# A nanobody against a WYL domain-containing protein

The target is a WYL domain-containing protein from Paenibacillaceae.

Target sequence: MQKYIGKDVQLIYVDRKGNVSIRNVRVLVTGDQRFLAYCYEAKAVRTFNRSGVVDIELVSSKPLHGSALSSYSNSV

Starting nanobody, numbered sequentially rather than by an antibody scheme: QVQLVETGGGLVQPGGSLRLSCTASGFIDGINSSTWYRQAPGKQRELVAVIRITDGLTNYTDSVRGRFTISRDNTKNMVYLQMNSLKPEDTAVYYCNVFLKSSWGQGTQVTVSS

Computed backbone of the complex, before any changes:
């Protein structure tokens, strides 16, 4: 997790209710069990459980097919 | 960048089954998970299932939990979606993806006719 601090990432995330979703965040602070990140969908800083992260990848490209989740990147 | 090809779609009756396959072409390094998405006409593309390659952990959306199974064949480097107890609301174009490491393919059409 520390290698993502200050970077925009996309998460495959499972919440406490067991719902899986995609989250676009900028990682701010990491701890042992949780991390703080700016959530672009919520336009707010949120706390995430590290155990809820199924996968995490750096956001490096703009959407090719008009995905609503990645329109936030404000690409050229 | 990886190209993915989805196969196995078709027309099926409610309650029927289909098995979708995902084949990768091109070079992939550092794959952590594979995903299936679907898009019904007039709706946004939605996540359906994920498998984490490192430990085989699977997760599903509520609408398909208990009916769909994502799996991977290590010997063929393929990812599958077994769809059982299909319903008309499962009608969509299904896409596989290697989370943020591939472009979208053409998908495979699944039609569940009443």
């Amino acid at each position: 997790m520390q290698k993502y601090i200050g970077k925009d990432v996309q998460l495959i995330y499972v919440d406490r209710k067991g719902n899986v979703s995609i989250r676009n965040v900028r990682v701010l602070v990491t701890g042992d069990q949780r991390f703080l990140a700016y959530c672009y969908e919520a336009k707010a800083v949120r706390t995430f459980n590290r155990s809820g992260v199924v996968d995490i990848e750096l956001v490096s490209s703009k959407p090719l097919h008009g995905s609503a989740l990645s329109s936030y990147s404000n690409s050229v | 960048q990886v190209q993915l090809v989805e196969t196995g779609g078709g027309l099926v009756q409610p309650g029927g089954s289909l098995r979708l396959s995902c084949t990768a072409s091109g070079f992939i390094d550092g794959i952590n998970s594979s995903t299936w998405y679907r898009q019904a006409p007039g709706k946004q593309r939605e996540l359906v299932a994920v498998i984490r390659i490192t430990d085989g952990l699977t997760n599903y959306t509520d609408s398909v939990r208990g009916r769909f199974t994502i799996s991977r064949d290590n010997t063929k480097n393929m990812v599958y979606l077994q769809m059982n107890s299909l319903k008309p609301e499962d009608t969509a174009v299904y896409y596989c993806n290697v989370f943020l490491k591939s472009s979208w393919g053409q998908g495979t059409q699944v039609t569940v006719s009443s």

All structures and binding effects described here are computed, and however believable they seem, none has been measured.

## CDR2 and CDR3

What does Thr58→Pro do in the binder's CDR2?

The starting design has no reliable modelled pose, so Thr58 has no known partners. With proline, the nanobody is a better predicted binder, and this variant becomes the incumbent, the best design so far. Pro58 makes no lasting contact with the target, so contacts do not explain the gain. Proline restricts the backbone and may favor a useful loop shape.

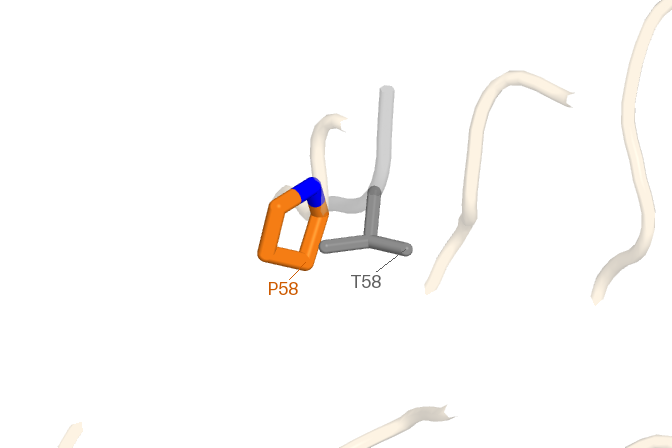
Thr58→Pro, with no target residue near enough to draw; close-ups show old side chains in gray, new ones in orange and target residues in blue. In every panel, a dashed line is a polar contact in that particular model; only those that persist from model to model count as bonds in the text.

How do three aromatic mutations, Asn59→Tyr, Asn97→Tyr and Leu100→Phe, fare together?

In the incumbent, Asn59 of CDR2 lies against target Val14 and Val20. In CDR3, Asn97 has no regular partner and Leu100 rests on target Gln10 and Glu57. The modelled interaction is about as strong as before, and the incumbent stays. Tyr59 additionally reaches target Val54, Tyr97 hydrogen-bonds to Glu57, and Phe100 gives up Gln10 but adds a backbone hydrogen bond to Glu57. However, binder Asn32 lets go of target Asp55, and binder Val50 leaves Val54. Gains and losses may simply cancel.

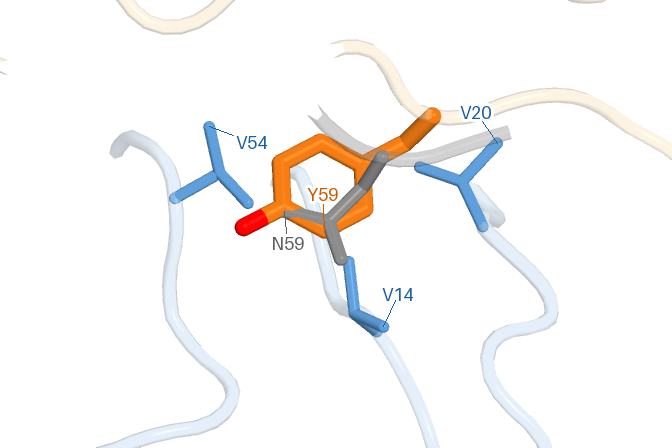
Asn59→Tyr with target Val14, Val20 and Val54.

What follows from Asn97→Gln and Phe99→Thr in CDR3?

Asn97 has no steady partner, whereas Phe99 spans target Gln10, Leu11, Ile12, Asp55, Ile56 and Glu57. The pair is predicted to bind worse and is dropped. No dependable pose emerges. Threonine probably cannot cover the surface that the ring did, although this trial does not separate the two mutations.

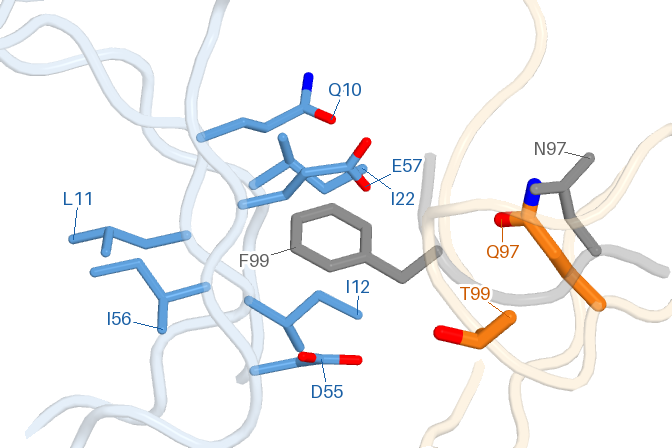
Phe99→Thr and Asn97→Gln, with target Gln10 to Ile12, Ile22 and Asp55 to Glu57.

## CDR1 and the surrounding loops

What happens when Asn32→Lys and Ser33→Thr in CDR1 accompany Leu100→Gly in CDR3?

Asn32 and Ser33 both touch and hydrogen-bond to target Asp55, with Ser33 also using its backbone. Leu100 leans on target Gln10 and Glu57. The modelled interaction gets much stronger, and all three mutations enter the incumbent.

Lys32 forms a salt bridge with Asp55. Thr33 keeps one hydrogen bond to Asp55 and adds packing against target Ile12, while Gly100 only grazes Glu57. Elsewhere, binder Phe99 gains target Ile22, binder Val50 trades target Val54 for Val20, and binder Lys101 loses a salt bridge with Glu57. A positive charge suits this acidic patch, and threonine's extra methyl suits a neighboring isoleucine, but the credit here belongs to the group.

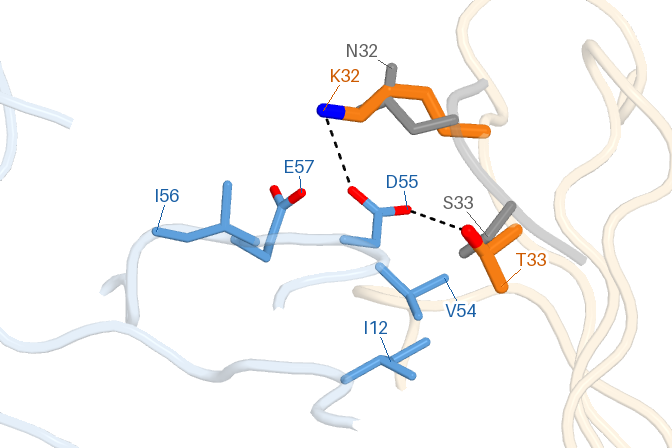
Ser33→Thr and Asn32→Lys, with target Ile12 and Val54 to Glu57.

What does Ser34→Ala change, one position further along CDR1?

Ser34 has no consistent contact with the target. Predicted binding is essentially unchanged, so serine stays. Ala34 finds no partner either, which suggests that the hydroxyl contributes little to the interface.

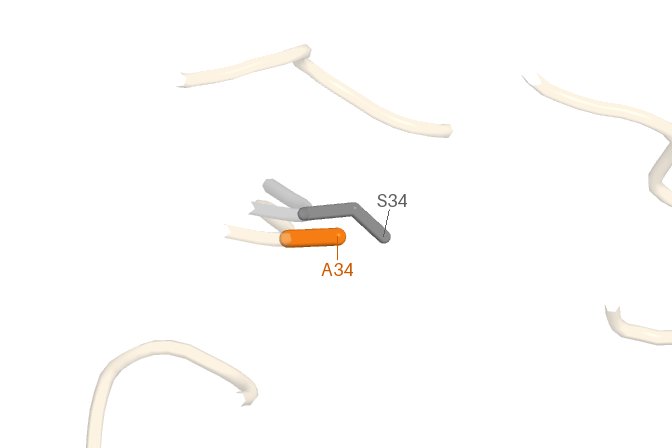
Ser34→Ala, with no target residue close enough to show.

How does the model respond to Leu57→Thr in the binder's CDR2?

This leucine has no sustained hold on the target. By the model, the variant is about as likely to bind as the incumbent, which is kept. Thr57 is equally unengaged, so a smaller, more polar side chain apparently has nothing to gain or lose here.

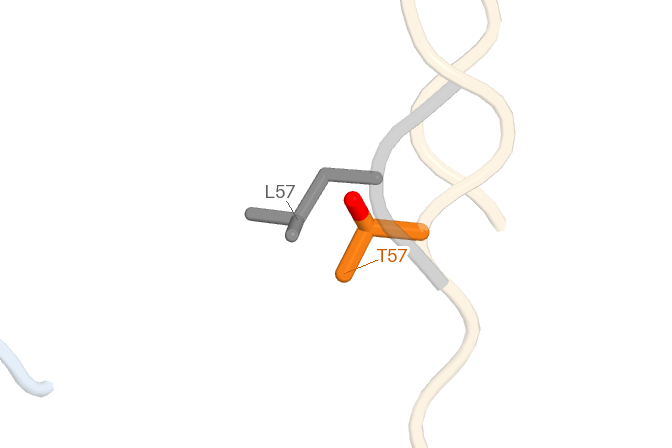
The binder's Leu57→Thr, with no target residue in drawing range.

And Lys101→Tyr in CDR3?

Since losing its salt bridge, Lys101 has had no regular target partner. The mutation is predicted neither to stabilize nor to destabilize the complex appreciably, and it is not carried forward. Tyr101 makes no persistent contact, so its ring seems to find no surface to cover.

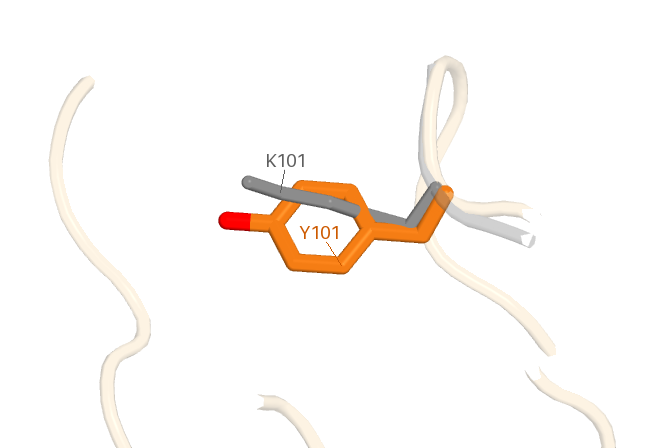
Lys101→Tyr, with no target residue near enough to appear.

## The surface around target Ile12

What is the effect of Phe99→Ile alone?

Binder Phe99 now lies across two target strands, at Gln10 to Ile12 and Asp55 to Glu57, and also reaches Ile22. The isoleucine variant is a much poorer predicted binder and is rejected. The model cannot place it with confidence. Being hydrophobic is evidently not enough: a smaller side chain that branches next to the backbone probably cannot reproduce the ring's broad, flat fit.

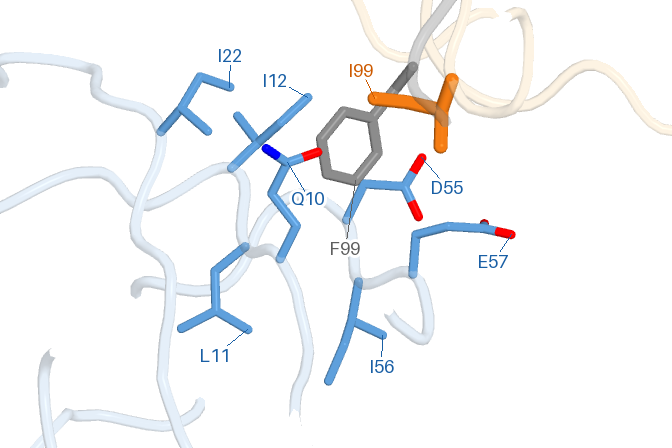
Phe99→Ile laid onto the incumbent's pose, with target Gln10 to Ile12, Ile22 and Asp55 to Glu57.

What comes of combining Thr35→Ile, Arg52→Phe and Phe99→Lys?

Thr35 in CDR1 brushes target Ile12, Arg52 in CDR2 rests against target Val54, and Phe99 covers its two-strand patch. By the model, this variant is far less likely to bind, so the incumbent stands. It has no trustworthy pose. Putting a charge in place of the ring, among several hydrophobic residues, is a plausible cause, but the other two mutations may contribute.

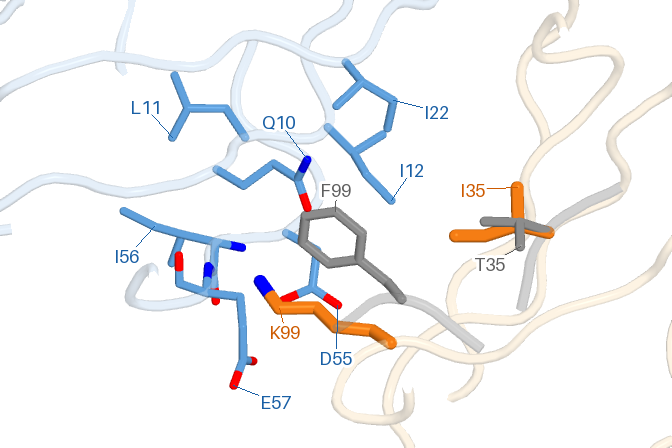
Phe99→Lys and Thr35→Ile laid onto the incumbent's pose, with target Gln10 to Ile12, Ile22 and Asp55 to Glu57.

How does Phe99→Leu compare with the incumbent?

The ring being replaced again touches target Gln10 to Ile12, Ile22 and Asp55 to Glu57. Leucine is predicted to destabilize the complex, though less severely than isoleucine, and Phe99 is retained.

Leu99 keeps much of the patch but misses Leu11 and Ile22. Farther away, binder Val50 and Tyr60 lose their contacts with target Val20, and binder Asp62 loses a backbone hydrogen bond to target Asn19. Leucine branches at the same carbon as phenylalanine, which may make it a closer substitute, but its shorter reach seems to change how the whole nanobody sits.

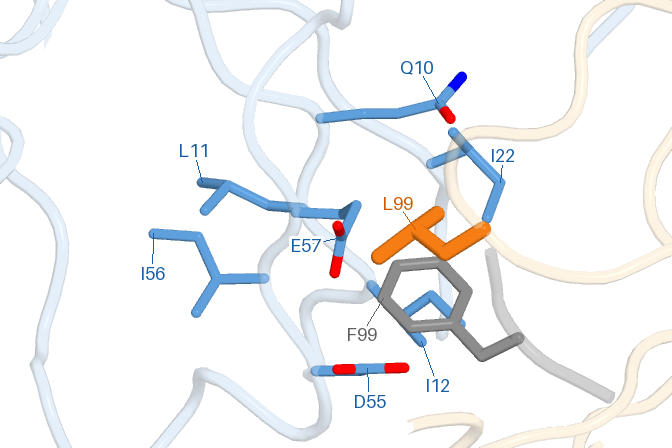
Phe99→Leu with target Gln10 to Ile12, Ile22 and Asp55 to Glu57.

What does Val50→Gln do in CDR2?

Binder Val50 nestles against target Ile12 and Val20. The modelled interaction gets far weaker with glutamine, and valine stays. The variant has no well-defined pose. A longer, polar side chain probably fits badly against these two hydrophobic residues, which offer its amide no side-chain hydrogen bonds.

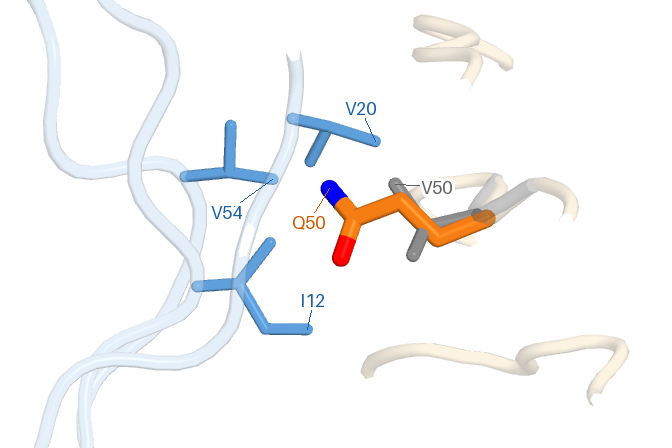
Val50→Gln laid onto the incumbent's pose, with target Ile12, Val20 and Val54.

## The loops around target Asp55 and Glu57

What happens with two added positive charges, Ile31→Arg in CDR1 and Thr54→Lys in CDR2?

Neither original binder residue touches the target consistently. The pair is predicted to bind better and becomes part of the incumbent.

Arg31 only skims target Asp55, and Lys54 has no steady partner. The clearer changes are nearby: binder Lys32 shifts from Asp55 to a salt bridge with target Glu57, and binder Thr33 gains a backbone hydrogen bond to Asp55. Binder Val50 loses target Val20. The extra charge may complement the acidic patch or help CDR1 settle against it, but neither mutation is tested alone.

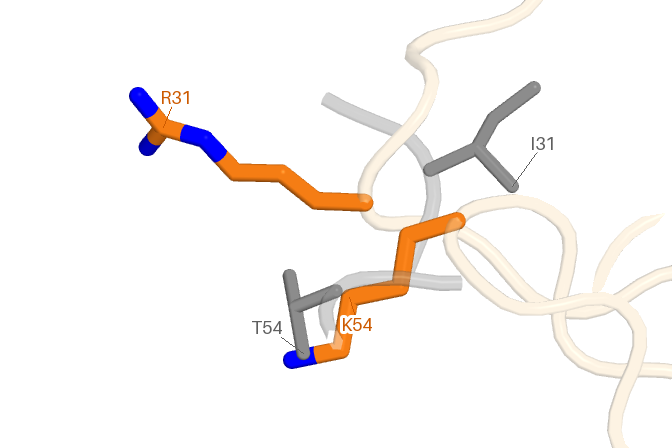
The binder's Ile31→Arg and Thr54→Lys, with no target residue close enough to draw.

What difference does Ser102→Thr make in CDR3?

Ser102 has no stable contact with the target. The variant is an equally good predicted binder, or nearly so, and the incumbent is unchanged. Thr102 also stays unengaged, so its added methyl appears to go unused.

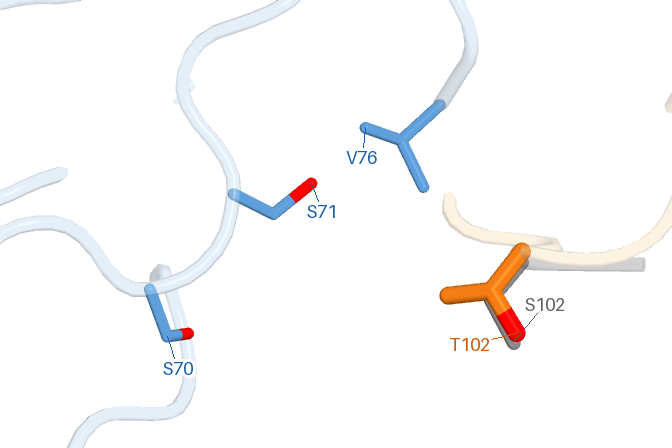
Ser102→Thr with target Ser70, Ser71 and Val76.

How do Thr33→Ile, Phe99→Trp and Ser102→Ala perform together?

Thr33 touches target Ile12 and hydrogen-bonds to Asp55 through both side chain and backbone. Phe99 covers the two strands, and Ser102 has no regular partner. The combination is predicted to destabilize the complex greatly and is set aside. No reliable pose remains. Isoleucine lacks threonine's hydroxyl, and tryptophan may be too bulky for the site, so either could be responsible.

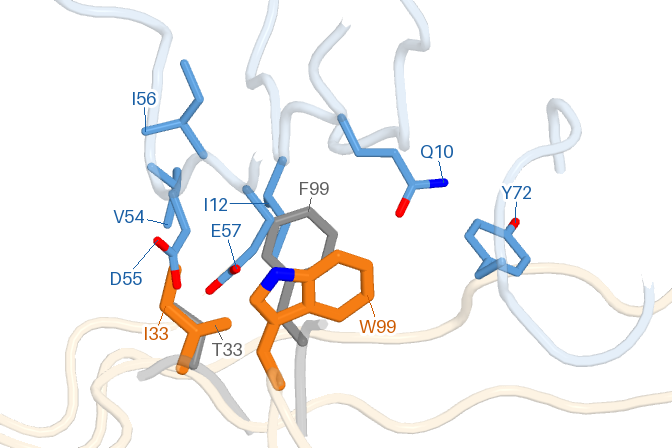
Phe99→Trp and Thr33→Ile laid onto the incumbent's pose, with target Gln10, Ile12, Val54 to Glu57 and Tyr72.

What about Gly30→Ser, earlier in CDR1?

Gly30 makes no lasting target contact. The modelled interaction holds about level, and glycine is kept. Ser30 gains no partner, and the loop seems to tolerate a small side chain here.

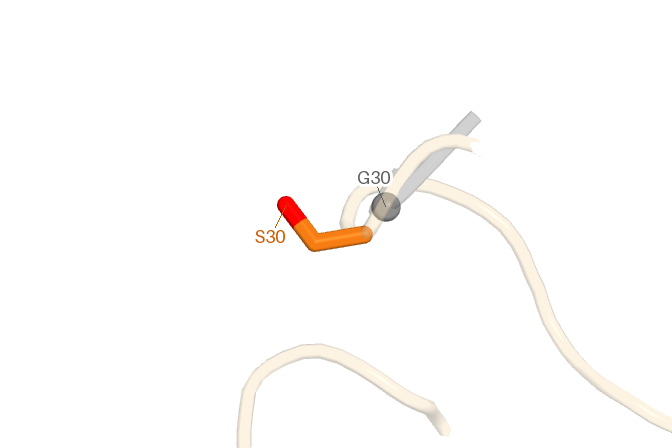
Gly30→Ser, with no target residue in range.

What results from Thr33→Leu, Phe99→Ser and Ser102→Met?

Thr33 holds target Ile12 and Asp55, Phe99 supplies the broad packing across both strands, and Ser102 is unengaged. This design is predicted to bind far worse and is discarded. The model finds no convincing placement. Losing both a hydrogen-bonding hydroxyl and the ring is a likely explanation, although the individual costs are unknown.

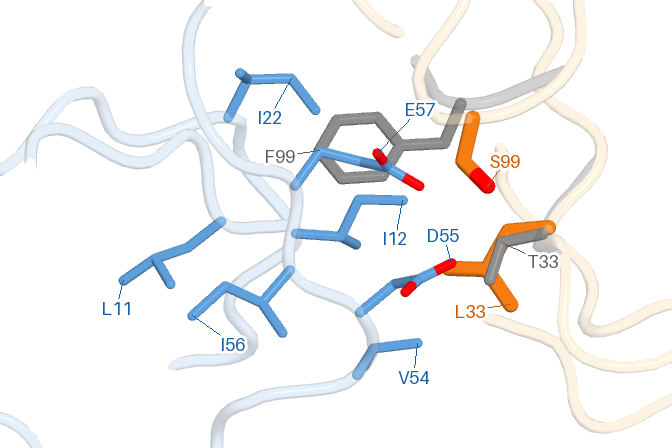
Phe99→Ser and Thr33→Leu laid onto the incumbent's pose, with target Leu11, Ile12, Ile22 and Val54 to Glu57.

What does Lys32→Asn, a return to the starting residue, do on its own?

Binder Lys32 currently forms a salt bridge with target Glu57. The reversion is much less likely to bind, by the model, so lysine stays. Asn32 makes only glancing contact with Asp55, and binder Val50 regains target Val20 without making up the loss. This trial isolates position 32 and suggests that lysine's charge and reach matter greatly in the incumbent.

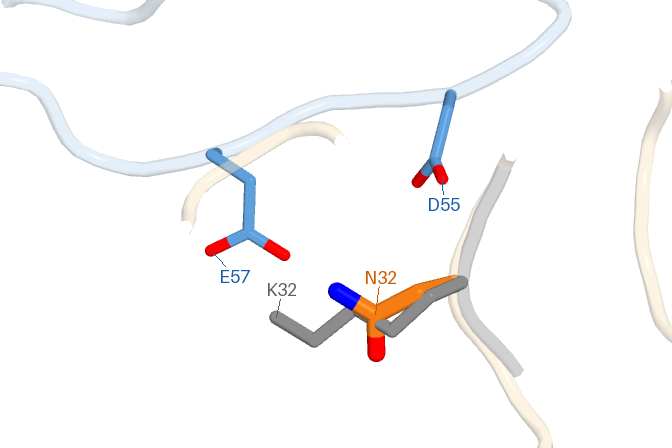
Lys32→Asn with target Asp55 and Glu57.

How do Lys32→Arg, Phe99→Ser and Gly100→Thr fare as a set?

Lys32 pairs with target Glu57, Phe99 spreads over the two strands, and Gly100 just brushes Glu57. The result is a far poorer predicted binder, and the incumbent stands. Its pose is too uncertain to show contacts. Arginine preserves the charge, so the missing ring is the likelier culprit, but whether arginine could replace lysine remains open.

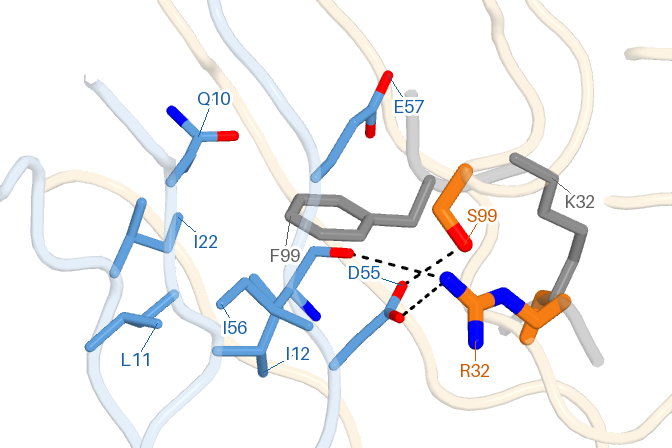
Phe99→Ser and Lys32→Arg, with target Gln10 to Ile12, Ile22 and Asp55 to Glu57.

## The whole interface

The best design carries Ile31→Arg, Asn32→Lys, Ser33→Thr, Thr54→Lys, Thr58→Pro and Leu100→Gly. It is predicted to bind far better than the start, with moderate confidence in the modelled interface.

Its sequence: QVQLVETGGGLVQPGGSLRLSCTASGFIDGRKTSTWYRQAPGKQRELVAVIRIKDGLPNYTDSVRGRFTISRDNTKNMVYLQMNSLKPEDTAVYYCNVFGKSSWGQGTQVTVSS

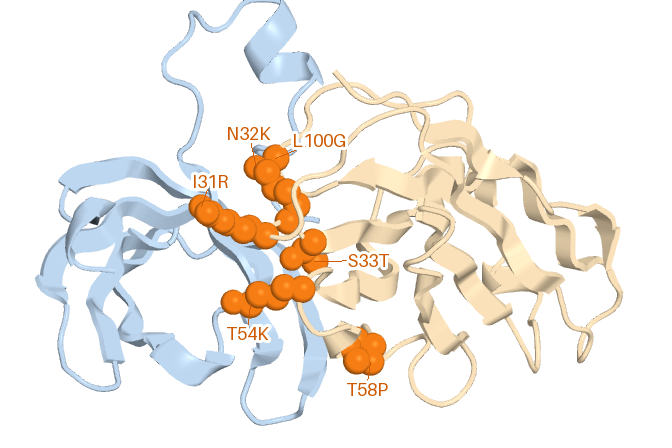
The whole complex, with the target in pale blue, the binder in pale orange and side chains that differ from the start as orange spheres.

The predictions favor a binder that covers the hydrophobic surface around target Ile12 while pairing with the acidic Asp55 and Glu57. Binder position 99 does best with phenylalanine, and position 50 with compact, hydrophobic valine. Position 32 favors lysine, which reaches Glu57. Threonine at 33 both packs against Ile12 and hydrogen-bonds to Asp55, though its contribution is never isolated. Proline at 58 and the basic pair at 31 and 54 seem to help indirectly.

Other modelled contacts complete the site, though none is tested alone. In CDR2, Arg52 hydrogen-bonds to the backbone of target Val54, and Asn59 touches target Val14 and Val20. In the framework, Tyr37 meets target Tyr72, Leu47 lies along target Val20 to Ile22, and Tyr60, Asp62 and Arg65 make backbone-mediated hydrogen bonds with target Val20, Asn19 and Gly18, respectively.

The predictions argue against shrinking Phe99, putting polar glutamine at 50 or replacing Lys32 with a short, neutral side chain. The single mutations tried at binder positions 30, 34, 57, 101 and 102, which make no steady target contact, offer no predicted gain.